Fitting a nanobody to an arsenate reductase

A protein surface that mixes charged side chains, exposed backbone and small greasy patches poses an awkward chemical problem. Its polar groups are already content in water, so a binder must replace the hydrogen bonds it displaces while covering the nonpolar parts snugly. Here that surface belongs to arsenate reductase from Donghicola, and the binder is a nanobody. All the structures and binding effects that follow are computed predictions, not measurements.

The target sequence, possibly one domain of the protein: MNILVLCAGNDARSILLESILNDLSPQRMTAYSAGPAPAESVPPAVLSLLEAQDQATADLEPKSWDAFTGVDAVPVDMVISLCDLSAYKAPKWPAGTPRGVWLTPDPVTEEAPLDQVYEILLRRAKAFLKHSFEIMDEGEANAALKRIGKL

The starting nanobody: QVQLQESGGGLVQAGSSLRLACAATGSTSSINSVGWYRQAPGKQRGMVAIIYGDGLPLYADSVKGRFTISRDNAKNTVYLQMNSLKPEDTATYYCHARGQPIRGTPRNPGEYWGQGTQVTVSS

A model of the two together, with the target as the first chain:
């Protein structure tokens, strides 16, 4: 199952969740991250936190969500947004694609501690992996994503 | 490139068993997951069972306990053993495969469908 995690800059929260999901379920889930306004790089503090958690960081980079819209792009099975993206015009994801909004404190603009942001995302990722999203319809998946987003 | 060929469909009475096979040819070492999907007339295509690269299976609730998915890596073939068949299991069954995903790269690893095999269960 291919999961696209969105945040505006794709440099902190979405990078953390991409790494956590790929670490916890490497055969079942493949997470990617992107944003409408990608930063130039992932902050060293974000990479250092993930390395301290024994997670791979070599493939983590900010990228535009437009990279997921081409004919050769990875199929997007699910979209999870970690911040309010209503100011941006998102690509048209395939019909029936489940959507989740998991509002998460911003470690950059709100100075939320990275370790606390990591723990929120880890808790949500663990709850996510207990669900069998592969067998759900869009409505069931959306309802489950909404419940997980409250954790 | 991967090609998928389904076999083993047919007409059977309720309570019977069938074994579907999905034979893969081509770049089969690049396949991560193989699944069975079904579509009845007038209905949307629905997942039946998936087997992942680590051998972990997942089943739709409607078939759990009756159907078993398995993989024979030597033959590059995935099987769906369907026991205690019901008229509600009547559908076209499709094999689906996804290639091994590449972390960090938004490049399609490959997605493949068979042409389908008909299963008809009479009461």
């Amino acid at each position: 199952m291919n999961i696209l995690v969105l945040c505006a800059g794709n440099d902190a929260r979405s990078i953390l969740l991409e790494s956590i999901l790929n670490d916890l379920s490497p055969q079942r889930m493949t997470a990617y991250s992107a944003g409408p306004a990608p930063a130039e790089s992932v902050p060293p503090a974000v990479l250092s936190l993930l390395e301290a958690q024994d997670q791979a960081t070599a493939d983590l980079e900010p990228k535009s969500w437009d990279a997921f819209t081409g004919v050769d792009a990875v199929p997007v099975d699910m979209v999870i947004s970690l911040c309010d993206l209503s100011a941006y015009k998102a690509p048209k994801w395939p019909a029936g694609t489940p959507r989740g909004v998991w509002l998460t404190p911003d470690p950059v603009t709100e100075e939320a501690p990275l370790d606390q942001v990591y723990e929120i995302l880890l808790r949500r990722a663990k709850a996510f992996l207990k669900h069998s999203f592969e067998i759900m319809d869009e409505g069931e998946a959306n309802a489950a994503l909404k419940r997980i987003g409250k954790l | 490139q991967v090609q998928l060929q389904e076999s083993g469909g047919g007409l059977v009475q309720a309570g019977s068993s069938l074994r579907l096979a999905c034979a893969a040819t081509g770049s089969t070492s690049s396949i991560n997951s193989v699944g069975w999907y079904r579509q009845a007339p007038g209905k949307q295509r629905g997942m039946v069972a998936i087997i992942y690269g680590d051998g972990l299976p997942l089943y739709a609730d409607s078939v759990k306990g009756r159907f078993t998915i398995s993989r024979d890596n030597a033959k590059n073939t995935v099987y769906l053993q369907m026991n205690s068949l019901k008229p509600e299991d009547t559908a076209t069954y499709y094999c689906h495969a996804r290639g091994q995903p590449i972390r960090g790269t938004p490049r399609n690893p490959g997605e493949y469908w068979g042409q389908g095999t008909q299963v008809t269960v009479s009461s």

Residues are numbered sequentially along each chain, not by an antibody scheme. Every mutation is in the nanobody, and each is made on the best design so far and compared with it.

N108P changes a residue in CDR3, the third binding loop, where Asn108 makes a backbone-to-backbone hydrogen bond with target Asp72 and rests against Pro75. The model says this greatly weakens the interface, and it finds no reliable bound arrangement. Proline restricts the backbone and lacks an amide hydrogen, either of which could upset this pairing.

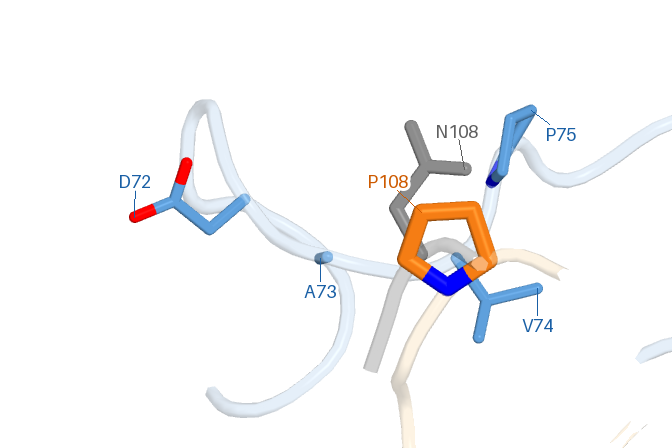
N108P beside target Asp72, Ala73, Val74 and Pro75, with the old side chain gray, the new one orange and the target's residues blue. Each close-up shows one of several predicted models, with close polar atoms joined by dashes; the discussion ignores those that don't recur across predictions.

R98F replaces the CDR3 arginine that forms a salt bridge with target Asp77. Predicted binding is sharply diminished, with no convincing pose. Phenylalanine offers a carboxylate neither charge nor hydrogen bonds, so the lost bridge is the likely cause.

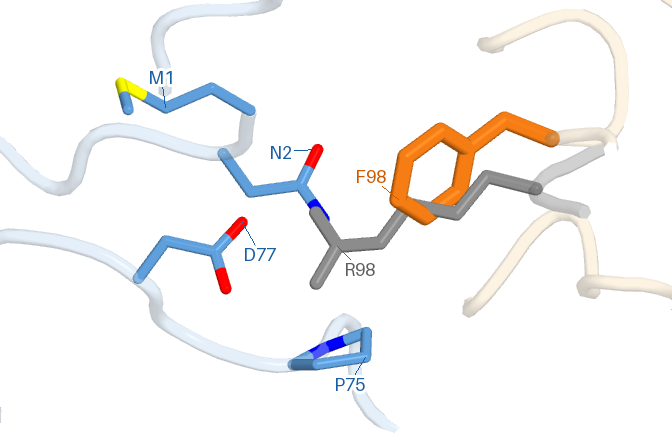
R98F with target Met1, Asn2, Pro75 and Asp77.

G104Y puts a ring on a CDR3 glycine that only grazes target Glu18, Tyr32, Asp59 and Lys63. Introduce it and what you get is a steep decline in predicted binding. The complex becomes uncertain, perhaps because there is no room for a ring, or because the loop needs a bend that glycine makes easily.

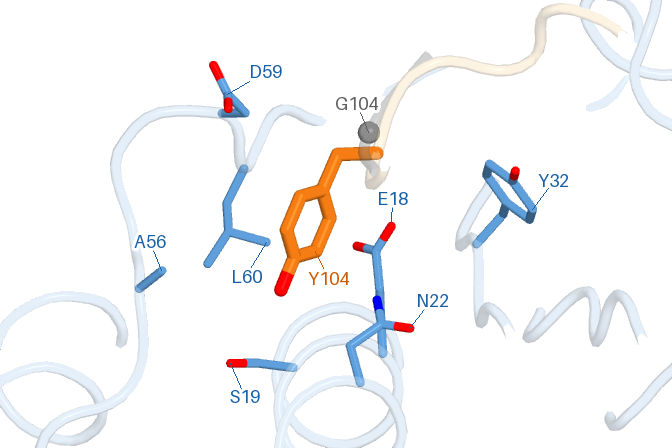
G104Y with nearby target residues including Glu18, Tyr32 and Asp59.

R103E reverses the charge of Arg103 in CDR3, which lies against target Asn22 and hydrogen bonds to its backbone. The model says the interface is much weaker and cannot place the nanobody with confidence. Glutamate cannot donate that hydrogen bond, and target Asp23 and Asp59 nearby may repel it.

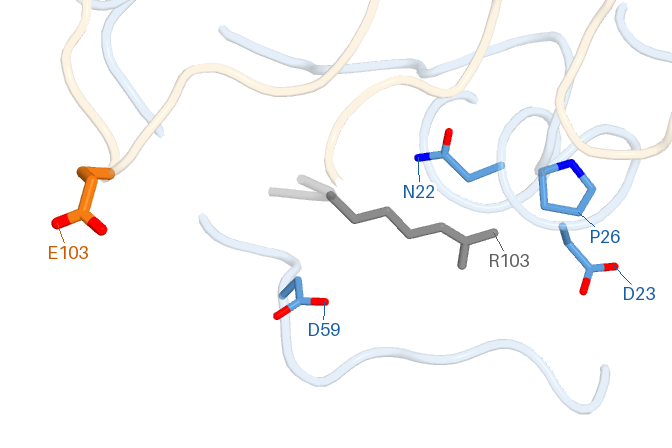
R103E laid onto the earlier design's pose, with target Asn22, Asp23, Pro26 and Asp59.

P109A alters a CDR3 proline that just brushes target Val74. Computed binding falls heavily, and no dependable pose remains. So light a contact does not explain the loss, but the ring may hold neighboring nanobody residues in shape.

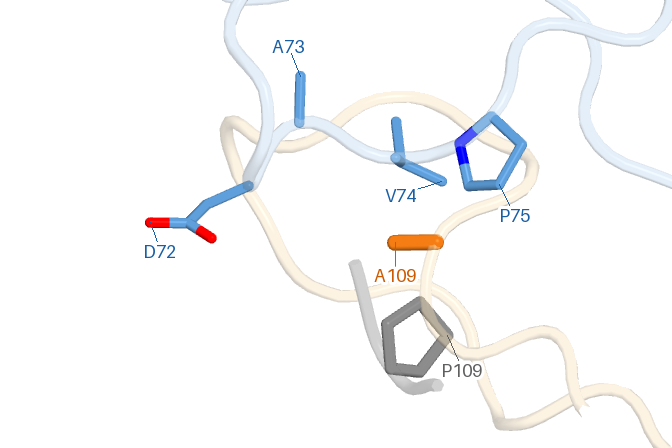
P109A laid onto the earlier design's pose, with target Asp72, Ala73, Val74 and Pro75.

N108S shortens the asparagine that meets target Asp72 and Pro75. The result is a large predicted decline, again without a settled complex. Serine could in principle keep the backbone bond, so the asparagine side chain seems to matter too, through packing or loop shape.

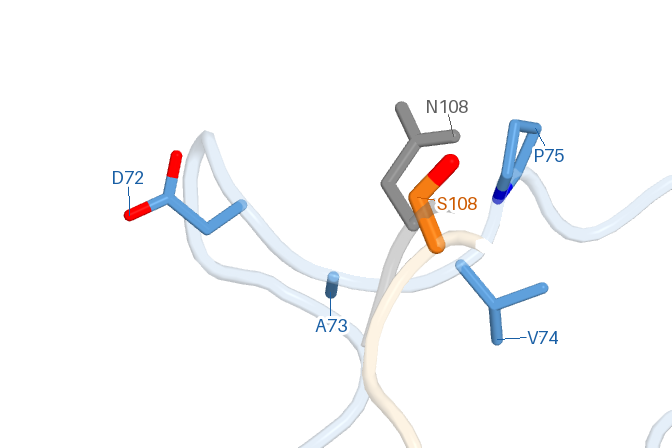
N108S with target Asp72, Ala73, Val74 and Pro75.

R103I swaps the arginine at target Asn22 for a branched hydrocarbon. The model says this weakens the interface severely, leaving no trustworthy pose. Isoleucine lacks arginine's reach and hydrogen-bond donors, so the trouble here probably goes beyond charge repulsion.

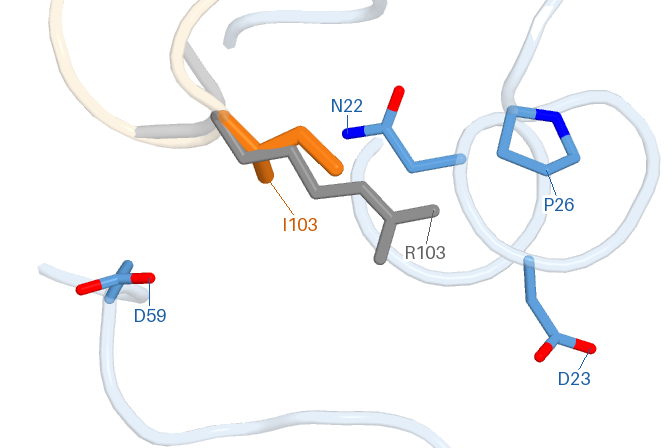
R103I with target Asn22, Asp23, Pro26 and Asp59.

P106N changes the CDR3 proline that sits against target Ala67 and Phe68 and pairs its backbone with Val74. Predicted binding is greatly diminished, and the nanobody has no clear placement. A flexible, polar residue probably suits this greasy patch less well than a rigid, nonpolar ring.

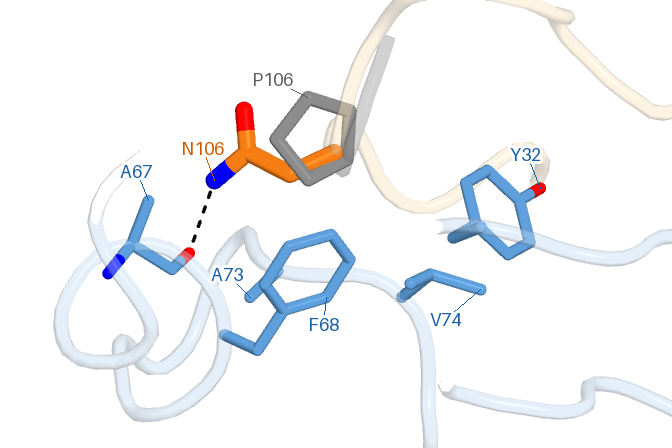
P106N with target Tyr32, Ala67, Phe68, Ala73 and Val74.

I102L moves a branch on a CDR3 side chain that has only glancing contact with target Tyr32. Make the swap and modelled binding declines. Leucine grazes Tyr32 just as lightly, while nanobody Leu58 loses its contact with target Ile135. The local contacts offer no explanation.

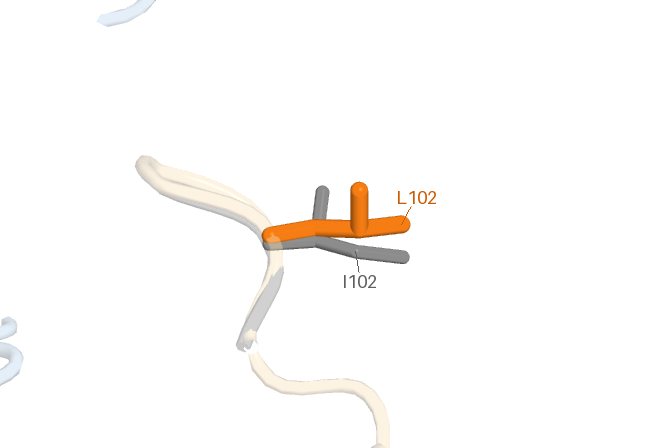
I102L, with no target residue close enough to be drawn.

P101G removes a CDR3 ring that lies against target Thr30. The model says this greatly strengthens the interface, and the mutant becomes the best design so far. The Gly101 backbone now hydrogen bonds to Thr30, and nanobody Gln100 bonds to both Thr30 and the backbone of target Pro26. Nanobody Tyr52 gains packing against target Glu134, though Leu58 lets go of Ile135. In this version of the nanobody, a freer backbone may let the loop settle against the target's strand.

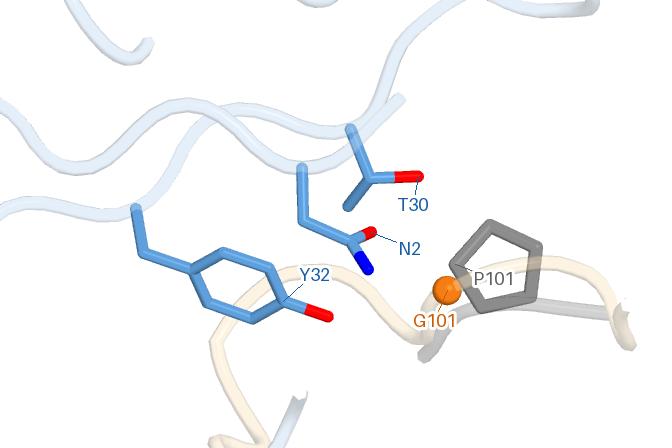
P101G with target Asn2, Thr30 and Tyr32.

E111G, made with Gly101 in place, strips a CDR3 glutamate that scarcely reaches target Pro75. Predicted binding drops sharply, and no reliable pose emerges. The contacts do not account for it, although another glycine might leave the loop too loose.

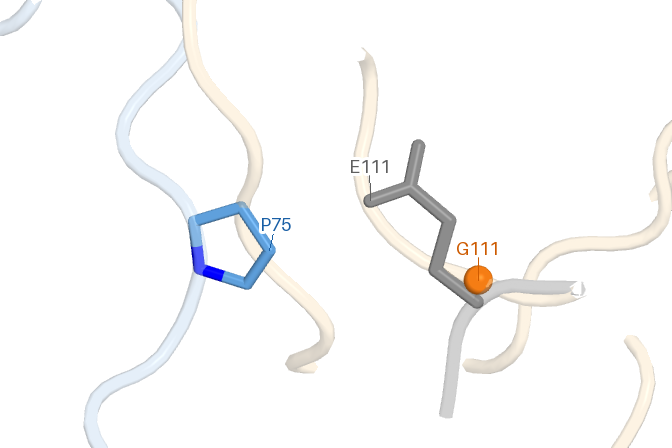
E111G laid onto the earlier design's pose, with target Pro75.

N108G removes the side chain from the residue that pairs with target Asp72 and leans on Pro75. What you get is a decline in predicted binding. Gly108 only skims Asp72 and Val74, and the backbone bond is gone. New packing of nanobody Leu56 on target Arg28 and of Pro106 on target Ala67 apparently cannot make up for it.

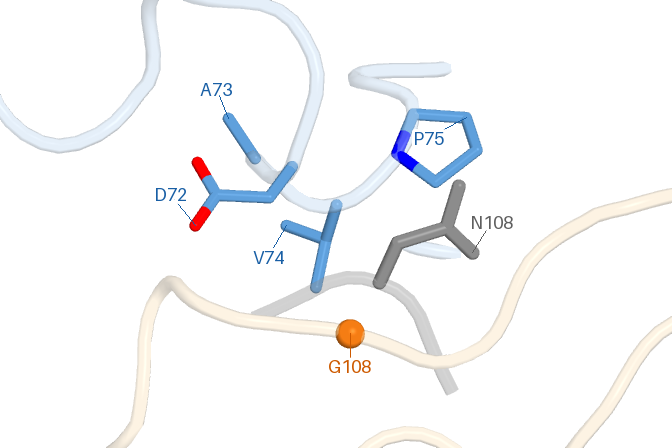
N108G with target Asp72, Ala73, Val74 and Pro75.

R103V shrinks the arginine that hydrogen bonds to target Asn22 and, in this design, also packs against Asp59. The model says the interface weakens. Valine still touches Asn22 but loses the bond and the Asp59 contact. Nanobody Gln100 and Gly101 also lose their bonds to target Thr30, though Leu58 regains Ile135. Arginine's long polar reach seems to help seat this whole stretch of loop.

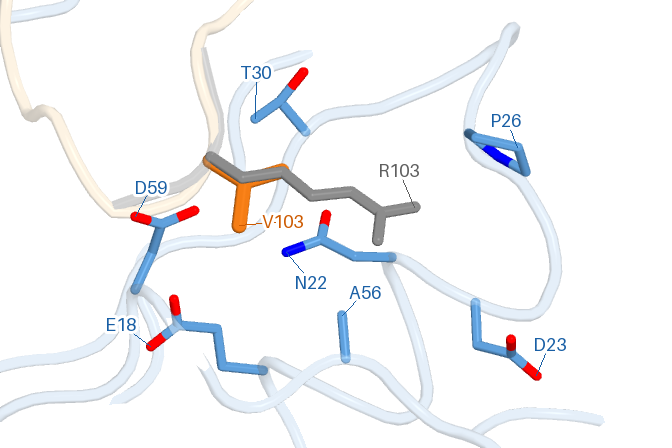
R103V with nearby target residues including Asn22, Thr30 and Asp59.

N108Y tries an aromatic ring in place of the asparagine at target Asp72 and Pro75. Computed binding is diminished. Yet Tyr108 keeps the backbone bond and packs against both residues, and nanobody Pro109 gains packing on target Val74. These contacts do not explain the decline, but asparagine has outperformed smaller, larger and stiffer replacements, which suggests a specific fit.

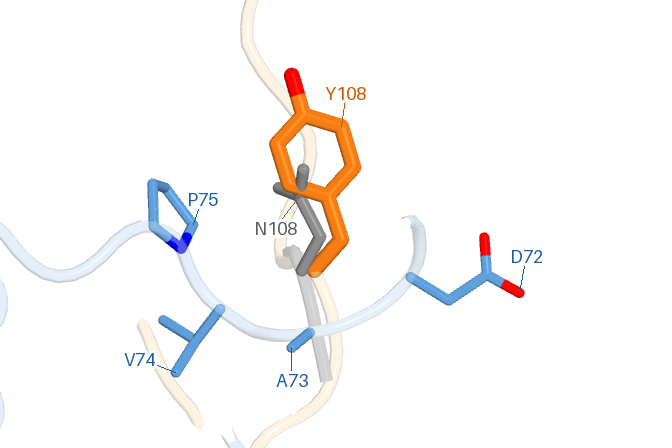
N108Y with target Asp72, Ala73, Val74 and Pro75.

G104F adds a phenyl ring to the glycine lying lightly against target Glu18, Tyr32 and Asp59. Introduce it and predicted binding falls steeply, with no credible pose. As with tyrosine, crowding or a strained turn is the likely cause.

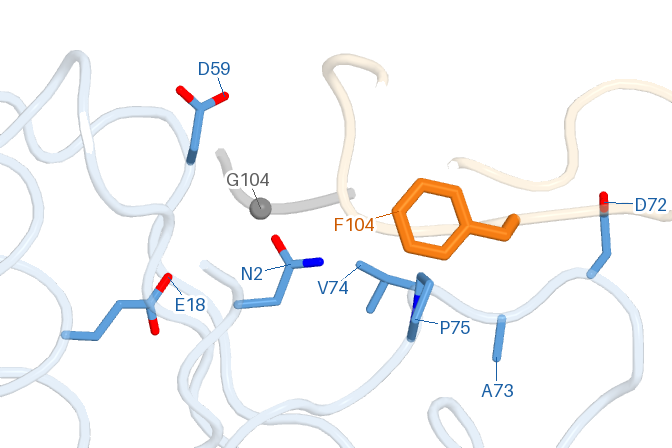
G104F laid onto the earlier design's pose, with target residues including Glu18, Asp59 and Val74.

L58F enlarges a leucine in the CDR2 region that rests against target Glu134. The model says this strengthens the interface, so the mutant is now the best design so far. Phe58 touches target Arg28 and Ser132 as well as Glu134, and nanobody Leu56 also packs against Arg28. The broad ring probably covers more of the nonpolar stems of these polar side chains.

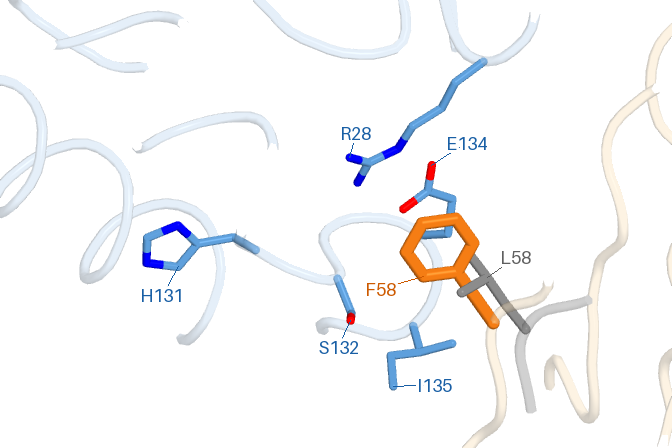
L58F with target Arg28, His131, Ser132, Glu134 and Ile135.

S33P, added to P101G+L58F, changes a CDR1 serine with no lasting target contact. Predicted binding is enhanced, and the mutation is carried forward. Pro33 makes no steady contact either. Nanobody Asn108, however, gains a hydrogen bond to the backbone of target Val71 and packs against Asp72, while Gln100 loses its bond to target Pro26. The effect looks indirect, perhaps a stiffer CDR1 shifting how CDR3 sits.

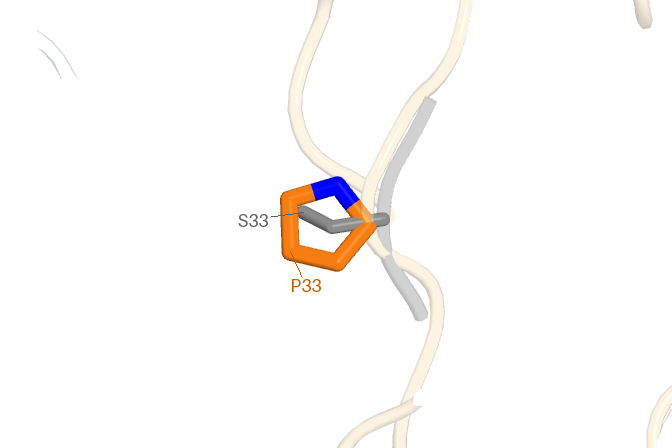
S33P, with no target residue close enough to be drawn.

G101P puts proline back where glycine's backbone bonds to target Thr30. Make this reversal and predicted binding is about the same, so Gly101 stays. Pro101 packs against target Thr30 and Tyr32, and the backbone of nanobody Thr105 gains a bond to Tyr32, which may offset the lost one. Glycine's earlier advantage seems to depend on the rest of the design.

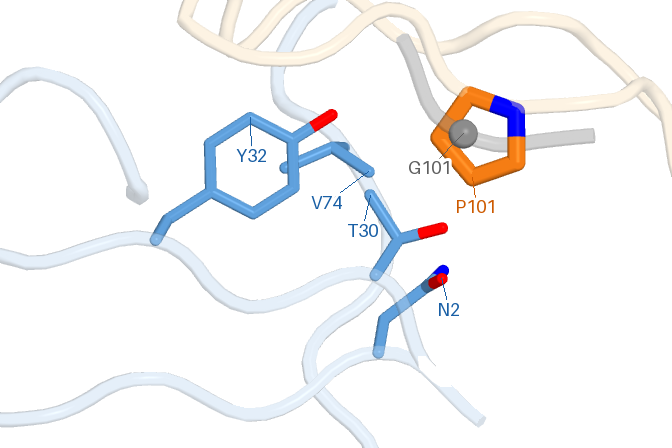
G101P with target Asn2, Thr30, Tyr32 and Val74.

The best design overall is S33P+L58F+P101G, with a confidently modelled interface and predicted binding far better than at the start.

Its sequence: QVQLQESGGGLVQAGSSLRLACAATGSTSSINPVGWYRQAPGKQRGMVAIIYGDGLPFYADSVKGRFTISRDNAKNTVYLQMNSLKPEDTATYYCHARGQGIRGTPRNPGEYWGQGTQVTVSS

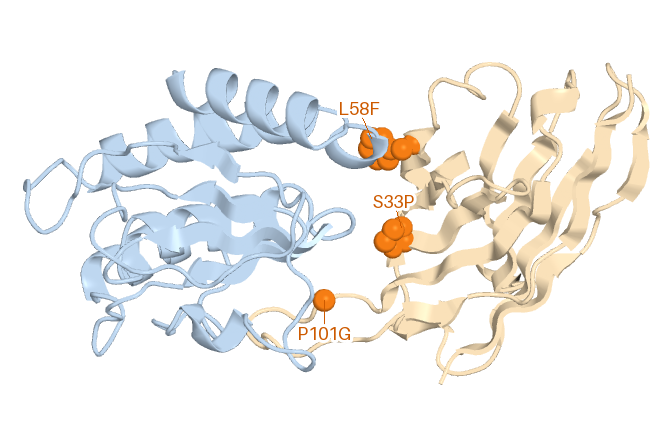
The whole final complex, with the target pale blue, the nanobody pale orange and the side chains that differ from the start as orange spheres.

For this target, the predictions favor a CDR3 that combines backbone hydrogen bonds with a few specific side chains. They favor arginine at nanobody position 98 for target Asp77, and at 103 for target Asn22 and Asp59. Position 106 suits a rigid, nonpolar proline against target Phe68 and Val74, and 108 suits asparagine along target Val71, Asp72 and Pro75. Glycine at 101 bonds to target Thr30, though proline does about as well once Pro33 and Phe58 are present.

Outside CDR3, the predictions favor an aromatic ring at nanobody position 58, against target Ser132 and Glu134, and proline at 33. Nanobody Asn32 and Asp54 meet target Gln27, while Met47, Ile50 and Tyr52 cover the patch around target Glu134 and Ile135, but none of these five was varied. The changes to avoid are rings at nanobody position 104, acidic or hydrophobic replacements for Arg103, a hydrophobic ring in place of Arg98, and casual swaps at Ile102, Pro109 or Glu111, which matter more to predicted binding than their light contacts suggest.